# Side-chain changes in a minibinder directed at a bacterial DUF4258 protein

A protein that binds along the edge of a β-sheet faces two chemical demands. It must satisfy the exposed backbone amides and carbonyls, and its side chains must fit the surfaces on either side of them. In the bacterial DUF4258 domain-containing protein considered here, those surfaces combine aliphatic and aromatic residues with charged and polar loops.

Target sequence: MRLLHDYQGVPIRLTDERLNHILEHPEMVGLEGVIGETLSQPETVLGSISDPDAHLYYRLYTATLVGEKYLCVVVKFGQEDAFVVTA

Starting binder, a 93-residue miniprotein: SEAFRRLMQVIMRLILEYAEEGEADFEKYLRKAREVAEDFSEETRRRIEEAIDEAEKEGVESLEEFIELGERLMRIAAGGDTEFRFVFIFVNN

Predicted complex (target, then binder):
């Protein structure tokens, strides 16, 4: 289990089962650090009016291997598992 | 920009609804995305609408496909040269 915190110190648990699933995609290697950075130091945080338990954190990364890349982390509280989607 | 953020929120709600319910009102959210697209440049609007039209014709039937569609729309909204990645984390507090 990995314990992350958002910019306000709210704890976010990423289970080892979901982390292992994430790392099965080669393009996702190293993303756990970037996910943590986006949650703790987001460029912008958006809420959902219709779903107050959903928060969207995003950050632009400009010097990646593919150039500019937005990472948008959506956290939904009250669910049992975390999952990650890659392109 | 406000249109960029609104499009992200529409896509987030579509994907979250599908992830929680196993289904989503696809037509409603695509209609909302078209409405938000009106606030972009004409070229960006056109590309967004073409992507929506393609998705409606092909159908979208999995969480992964909904997320891929959302990432495609956001890449168009960001100008096409910027990659976009959604990461959804569901936590039990």
């Amino acid at each position: 289990m990995r314990l992350l915190h958002d910019y306000q110190g709210v704890p976010i648990r990423l289970t080892d089962e979901r982390l292992n699933h994430i790392l099965e995609h080669p393009e996702m290697v190293g993303l756990e650090g970037v996910i943590g950075e986006t949650l703790s130091q987001p460029e912008t945080v958006l809420g959902s009016i219709s779903d107050p338990d959903a928060h969207l954190y995003y950050r632009l990364y400009t010097a990646t291997l593919v150039g500019e890349k937005y990472l948008c982390v959506v956290v939904k509280f009250g669910q049992e598992d975390a999952f990650v989607v890659t392109a | 920009s406000e249109a960029f953020r609104r499009l992200m929120q529409v896509i987030m709600r579509l994907i979250l609804e599908y992830a929680e319910e196993g289904e989503a009102d696809f037509e409603k959210y695509l209609r909302k995305a078209r409405e938000v697209a009106e606030d972009f440049s004409e070229e960006t609007r056109r590309r967004i609408e073409e992507a929506i039209d393609e998705a409606e014709k092909e159908g979208v039937e999995s969480l992964e496909e909904f997320i891929e569609l959302g990432e495609r729309l956001m890449r168009i909204a960001a100008g096409g040269d910027t990659e976009f990645r959604f990461v959804f984390i569901f936590v039990n507090n």

All structures and binding effects described here were inferred by computation, and none was observed experimentally.

In the starting model, the binder's C-terminal strand paired with the target's backbone from Tyr70 to Gly78. Its first helix lay over the adjoining sheet, placing Phe4, Met8 and Met12 against the target's Tyr70, Tyr58, Leu56 and Val74. Each mutant was built from, and compared with, the best design so far, termed the parent. All mutations were in the binder.

## Phe86Lys

Phe86Lys came out behind in the prediction, and the starting design remained the parent. The phenylalanine, in the binder's strand, had packed against the target's Cys72. The mutant could not be placed reliably on the target, plausibly because a flexible, charged side chain is a poor substitute for a ring on a nonpolar surface.

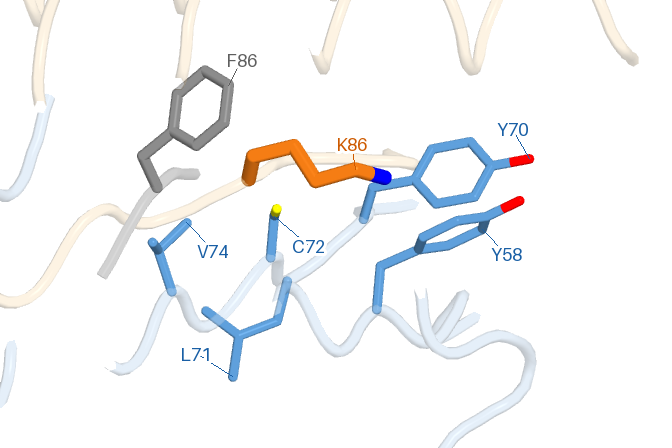
Phe86Lys laid onto the earlier design's pose, with the old side chain gray, the new one orange and target residues, including Tyr70, Cys72 and Val74, blue. Dashes in these pictures mark polar contacts in a single prediction; the discussion ignores those that don't recur across predictions.

## Arg85Ser

Arg85Ser gave a predicted gain and became the parent. The strand arginine had rested against the target's Lys69 and Ala87. Serine kept the backbone hydrogen bonds to the target's Tyr70 and Cys72 and formed a hydrogen bond with Lys69, while binder Ile89 reached target Ile12. A neutral hydroxyl probably made a better neighbor for the lysine than another positive charge.

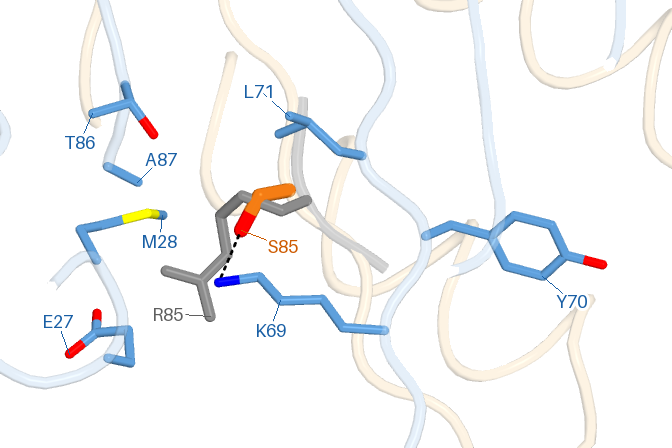
Arg85Ser with the target's Lys69, Tyr70 and Ala87.

## Leu16Lys/Ser85Asp

Predicted affinity decreased sharply with Leu16Lys/Ser85Asp, which was discarded. Leu16, in the first helix, had touched the target's Val74, and Ser85 had hydrogen-bonded to its Lys69. No dependable complex emerged for the mutant. Burying a lysine could have been costly, but its effect could not be separated from that of the aspartate.

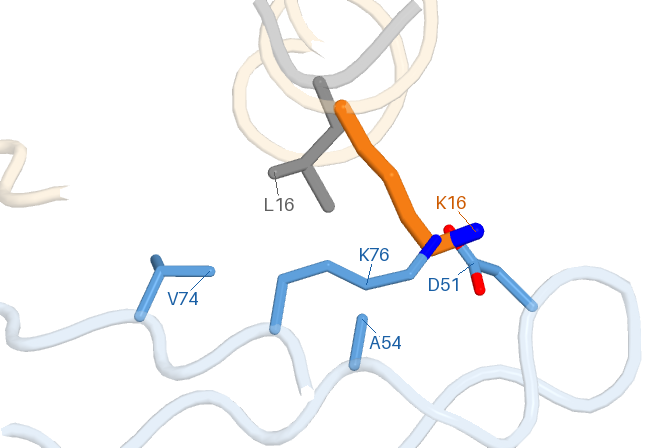
Leu16Lys laid onto the earlier design's pose, near the target's Asp51, Ala54, Val74 and Lys76.

## Phe84Val

Phe84Val left predicted affinity essentially unchanged and was not adopted. In the loop preceding the strand, phenylalanine had contacted the target's Tyr70 and Cys72, whereas valine reached only Tyr70. The binder shifted, so that its Met8 replaced its Phe4 against Tyr70 and its Met12 met the target's Leu46 and Tyr58. This repacking may have offset the smaller side chain.

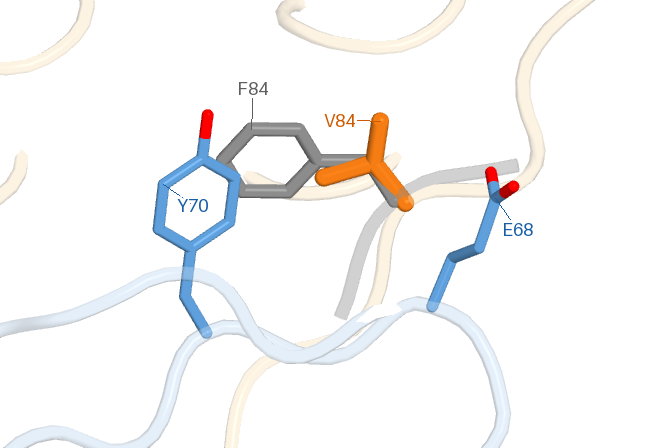
Phe84Val beside the target's Glu68 and Tyr70, with the old binder laid onto the new pose.

## Val87Ile/Phe90Arg

Val87Ile/Phe90Arg fell far behind in the prediction and was dropped. Within the strand, Val87 had packed against the target's Ile35 and Val73, and Phe90 against its Lys76. The mutant's placement was uncertain. An arginine next to that lysine could have been repelled, although the result did not show which mutation was responsible.

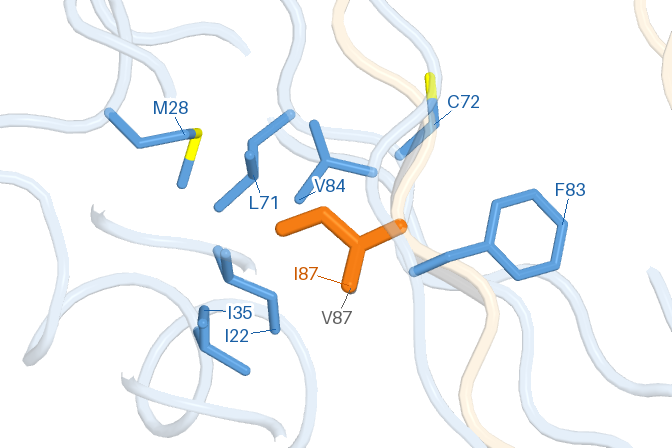
Val87Ile, from the double mutant, among the target's Ile22, Met28, Ile35 and Leu71.

## Thr82Arg

With Thr82Arg, predicted affinity increased, and the mutation was carried forward. The loop threonine had hydrogen-bonded to the target's Glu68 and lain against Lys69 and Tyr70. Arginine instead formed a salt bridge with Glu68, a likely source of the gain. The pose also moved, bringing binder Met8 onto target Tyr70 in place of Phe4, and binder Met12 onto target Tyr58 and Cys72.

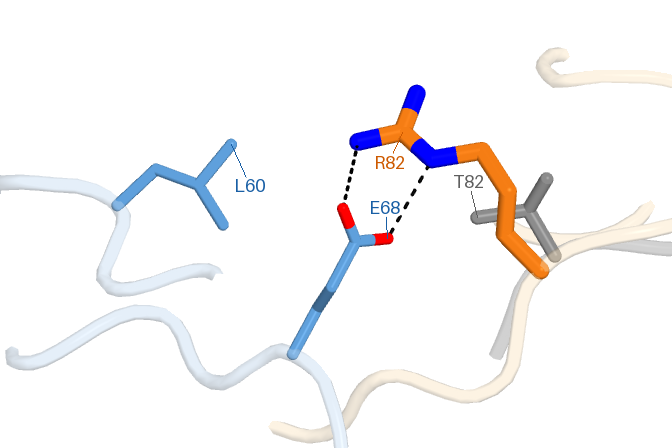
Thr82Arg near the target's Leu60 and Glu68, with the old binder laid onto the new pose.

## Phe84Val revisited

On this parent, Phe84Val again came out level in the prediction and was not retained. Phenylalanine now touched the target's Glu68 and Tyr70, and valine preserved only the tyrosine contact. A modest nonpolar side chain against Tyr70 appeared to be sufficient here.

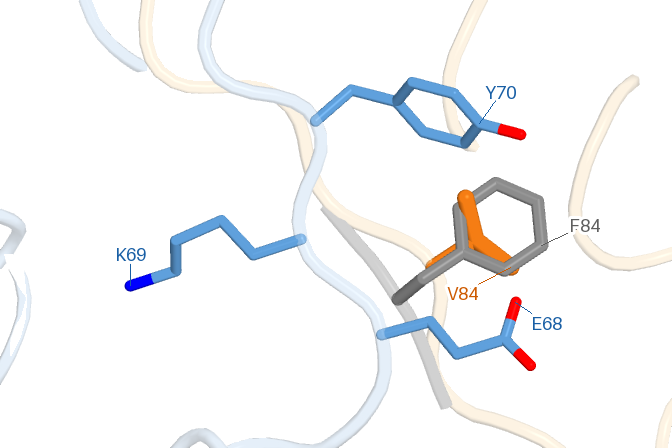
Phe84Val with the target's Glu68, Lys69 and Tyr70.

## Phe88Tyr

Phe88Tyr produced a predicted loss, so the parent stood. The strand phenylalanine had packed on the target's Cys72 and made a backbone hydrogen bond with its Val85. Tyrosine lost both and leaned on target Thr86, while the first helix picked up new contacts. The added hydroxyl may have been hard to accommodate on the nonpolar face of the sheet.

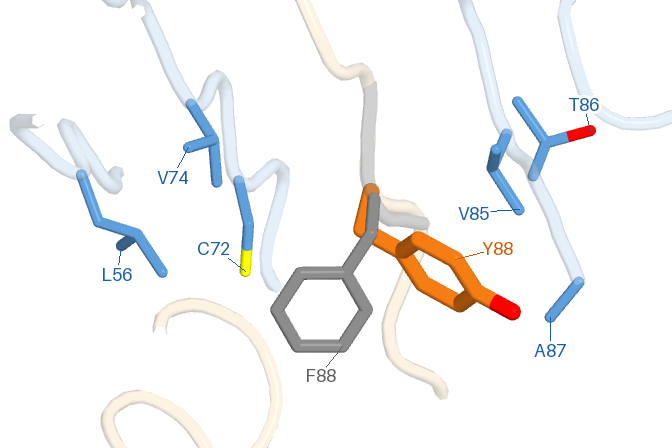
Phe88Tyr amid the target's Leu56, Cys72, Val74, Val85 and Thr86.

## Phe86Val

A large predicted loss ruled out Phe86Val. Phe86 lay against the target's Tyr70 in this parent, and valine scarcely reached it. Binder Met12 and Met74 moved onto the tyrosine, apparently without compensating. Since valine is both nonpolar and well suited to strands, the missing size and ring surface were the likelier explanation.

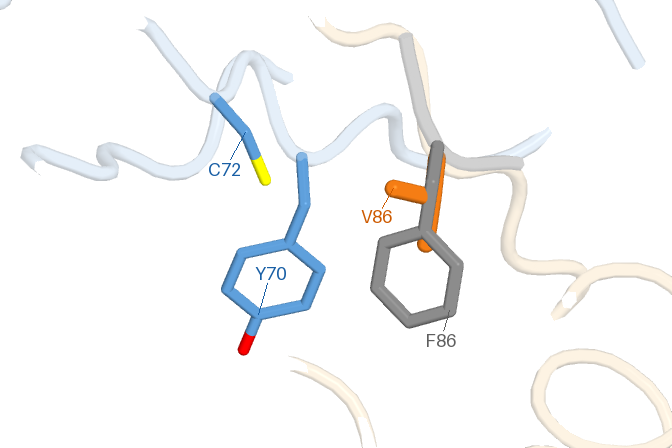
Phe86Val beside the target's Tyr70 and Cys72.

## Glu20Ser

Glu20Ser came out ahead in the prediction and became the parent. This first-helix glutamate had hydrogen-bonded to the target's Ser48 and touched Ala54, but it also lay close to the like-charged Asp53. Serine only grazed that loop. Binder Glu17 now hydrogen-bonded to Ser48 and the backbone of Ser50, and binder Leu16 packed on target Leu56. Removing the charge probably relieved repulsion and let the helix settle.

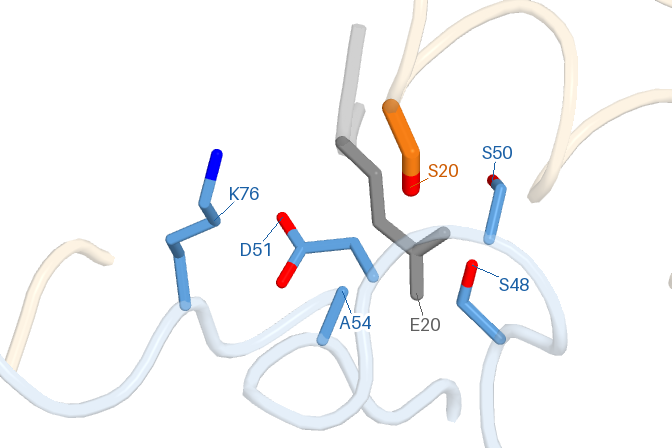
Glu20Ser facing the target's Ser48, Ser50, Asp51 and Ala54.

## Asn92His

Predicted affinity decreased with Asn92His, which was set aside. Near the strand's end, asparagine had contacted the target's Gln79, Asp81 and Ala82, hydrogen-bonding to the backbone of Ala82. Histidine lost Ala82 and paired its backbone with Asp81. The compact amide may have fitted this turn better, although the distant loss of binder Glu17's hydrogen bonds could also have contributed.

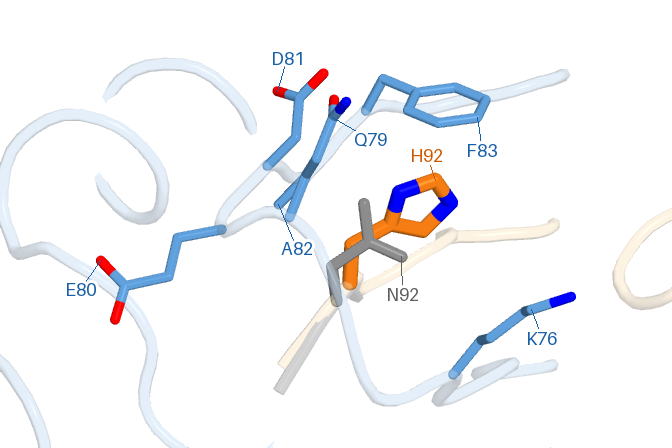
Asn92His with the target's Gln79, Glu80, Asp81 and Ala82.

## Gln9Glu

Gln9Glu likewise came out behind in the prediction and was not kept. From the first helix, glutamine had packed on the target's Thr44 and Leu46, whereas glutamate only brushed Leu46. Binder Glu17 also lost its hydrogen bonds to the target. The two side chains are similar in shape, so the cost of removing water from a carboxylate beside uncharged residues was a plausible cause.

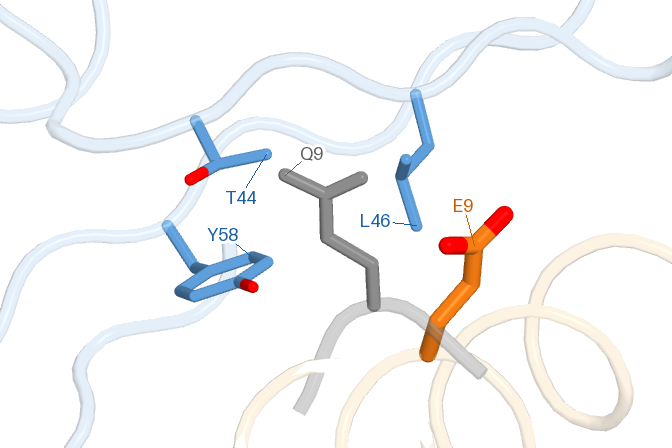
Gln9Glu near the target's Thr44, Leu46 and Tyr58.

## Val87Ile/Asn92His

Val87Ile/Asn92His brought a predicted loss, leaving the parent in place. By this stage the strand's register had shifted, and Val87 paired with the target's Tyr70 and Cys72 while packing on Lys69 and Leu71. Isoleucine kept these contacts and added target Glu27 and Met28. His92 again lost the bond to target Ala82, touching Lys76, Glu80 and Asp81 instead. Histidine had been unfavorable alone, so the loss did not necessarily implicate isoleucine.

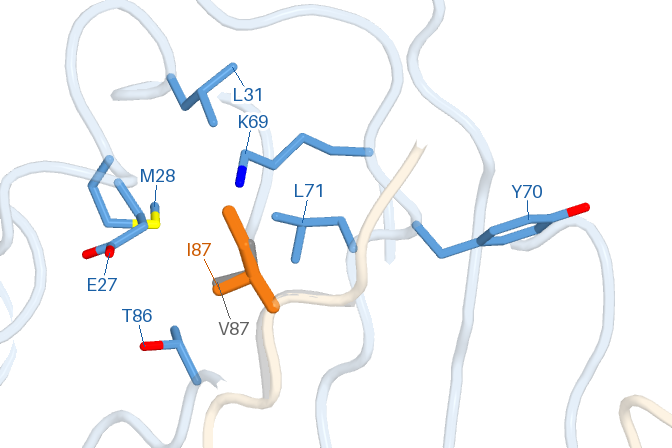
Val87Ile, from the double mutant with Asn92His, beside the target's Glu27, Met28, Lys69 and Leu71.

## Leu16Tyr

Leu16Tyr caused a steep decrease in predicted affinity and was rejected. The leucine now nestled among the target's Leu46, Gly47, Ser48, Leu56 and Val74, and the mutant yielded no trustworthy binding arrangement. This enclosed site probably lacked room for a phenol ring. A preference for a medium-sized aliphatic residue would also fit the earlier lysine-containing mutant.

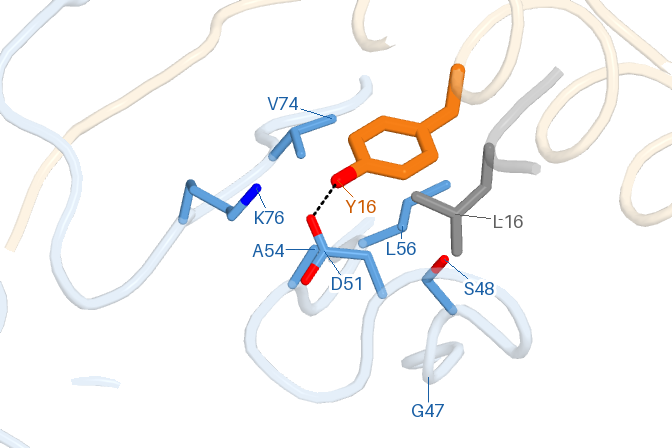
Leu16Tyr among the target's Gly47, Ser48, Leu56 and Val74.

## Phe86Pro

The prediction put Phe86Pro far behind the parent, which was retained. Proline made only marginal contact with the target's Tyr70, where phenylalanine had packed, and binder Glu17 lost its hydrogen bonds. Proline lacks an amide hydrogen and tends to distort strands, but lysine and valine had also fared poorly, suggesting that loss of the ring was the common problem.

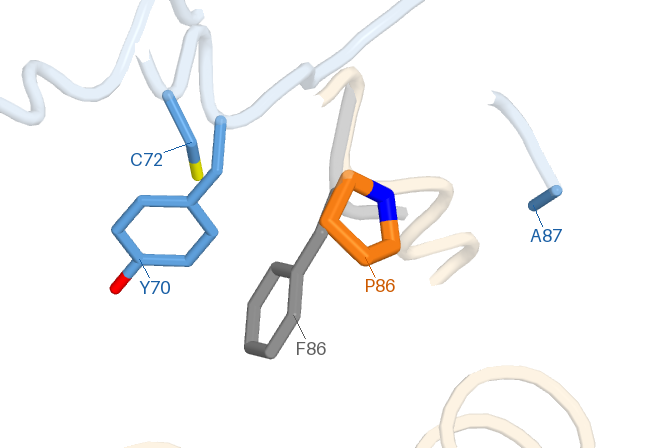
Phe86Pro with the target's Tyr70, Cys72 and Ala87.

## Ile67Met

Ile67Met led to a large predicted loss and was discarded. Ile67, in the fourth helix, had only skimmed the target's Thr86, and methionine made no consistent target contact. So small a local change did not explain the result. The effect may have been indirect, since binder Gln9, Leu16 and Glu17 also lost contacts.

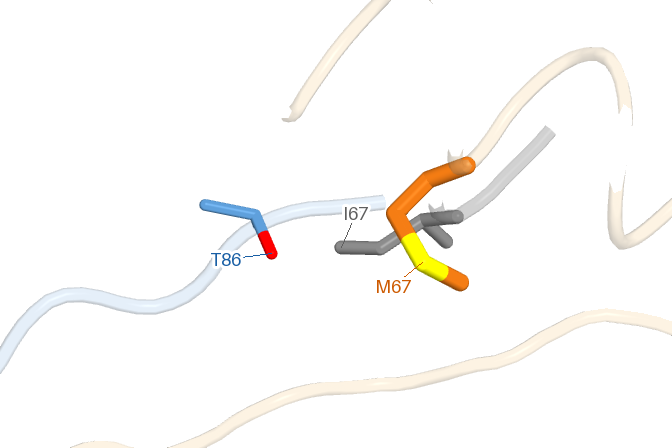
Ile67Met near the target's Thr86.

## Val87Ile/Val91Ile

Val87Ile/Val91Ile yielded a predicted gain and became the parent. Both strand positions kept their backbone hydrogen bonds. Ile87 again extended to the target's Glu27 and Met28, while Ile91 exchanged the valine's contact with target Val75 for Ile12 and Val73. Binder Ile89 lost contact with target Leu71. The extra carbons plausibly filled nonpolar space while preserving the β-branching that strands favor, but neither mutation was tested alone.

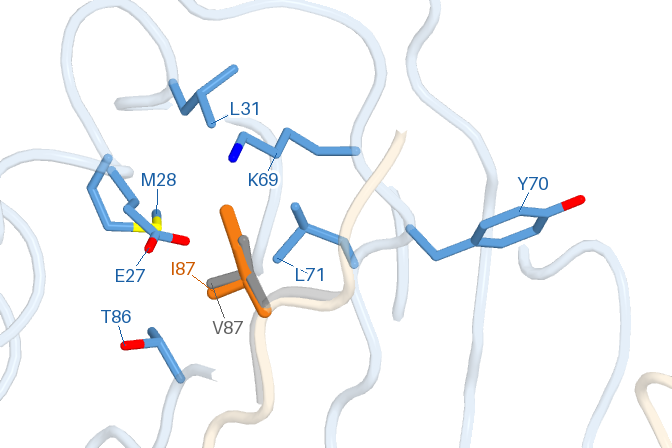
Val87Ile, from the double mutant with Val91Ile, beside the target's Glu27, Met28, Lys69 and Leu71.

## Phe84Arg

Phe84Arg decreased predicted affinity and was not adopted. The arginine formed a salt bridge with the target's Glu68 but gave up phenylalanine's contact with Tyr70, and binder Phe88 lost target Val74. Valine had kept the Tyr70 contact at no evident cost, suggesting that this packing mattered more than another charge directed at a glutamate already paired with the binder's Arg82.

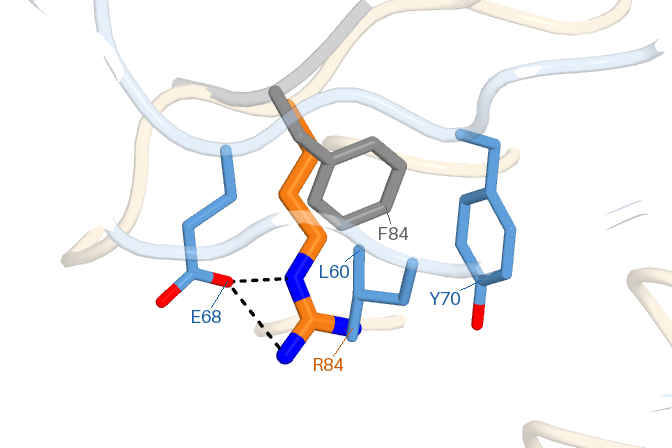
Phe84Arg with the target's Leu60, Glu68 and Tyr70.

## Phe88Tyr revisited

Repeated on this parent, Phe88Tyr came out far behind in the prediction and was again rejected. Phenylalanine had spanned the target's Leu56, Cys72 and Val74, whereas tyrosine retained only Cys72. Binder Met12 also lost Cys72, and binder Glu17 its bond to target Ser48. The ring's fuller engagement with this nonpolar patch may have made the hydroxyl costlier than before.

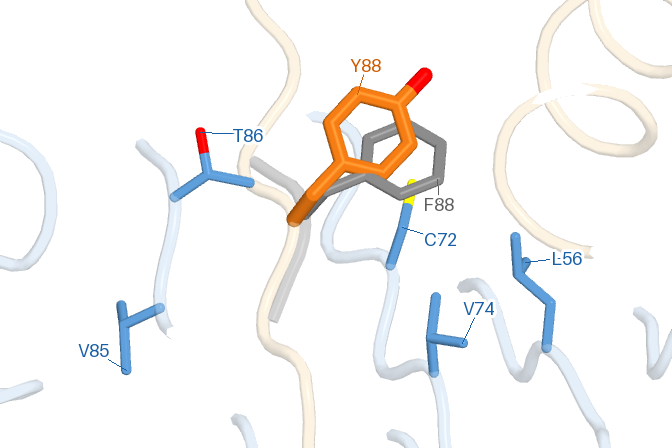
Phe88Tyr against the target's Leu56, Cys72 and Val74.

## The resulting design

The best design overall carried Glu20Ser/Thr82Arg/Arg85Ser/Val87Ile/Val91Ile. It came out far ahead of the starting binder in the prediction, and its interface was modelled with confidence.

Final sequence: SEAFRRLMQVIMRLILEYASEGEADFEKYLRKAREVAEDFSEETRRRIEEAIDEAEKEGVESLEEFIELGERLMRIAAGGDREFSFIFIFINN

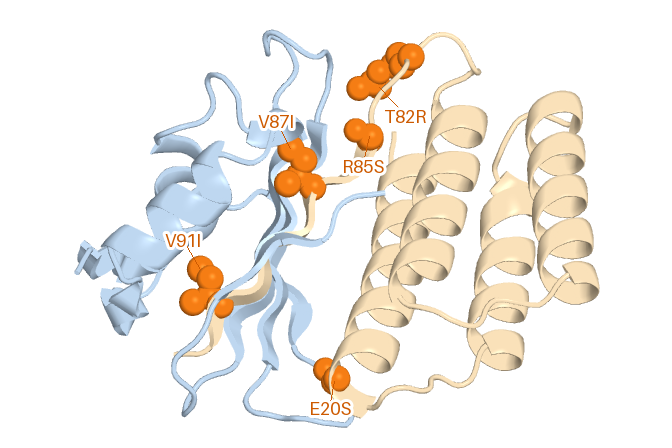
The whole final complex, with the target pale blue, the binder pale orange and side chains that differ from the start as orange spheres.

## What the target wanted from a binder

The predictions favored a strand paired with the target's backbone from Glu68 to Lys76, with a different chemistry on each face. On one face, binder Phe86 and Phe88 covered the target's Tyr70, Cys72, Leu56 and Val74, and every replacement of either ring lowered predicted affinity. On the other, β-branched isoleucines at binder positions 87, 89 and 91 met the target's Ile12, Ile22, Met28, Ile35, Leu71 and Val73. The first helix completed the nonpolar interface with Met8, Met12 and a closely fitted Leu16.

At the margins, the predictions favored a binder arginine at 82 opposite target Glu68, a serine at 85 beside target Lys69, and a nonpolar residue at 84 against target Tyr70. They also favored a small neutral residue at binder position 20, with Glu17 bonding to the target's Ser48 and Ser50, and the retention of binder Gln9, Ile67 and Asn92. They disfavored like charges in close proximity, charges or hydroxyls on the nonpolar sheet, extra bulk at position 16, and a salt bridge gained at the expense of packing.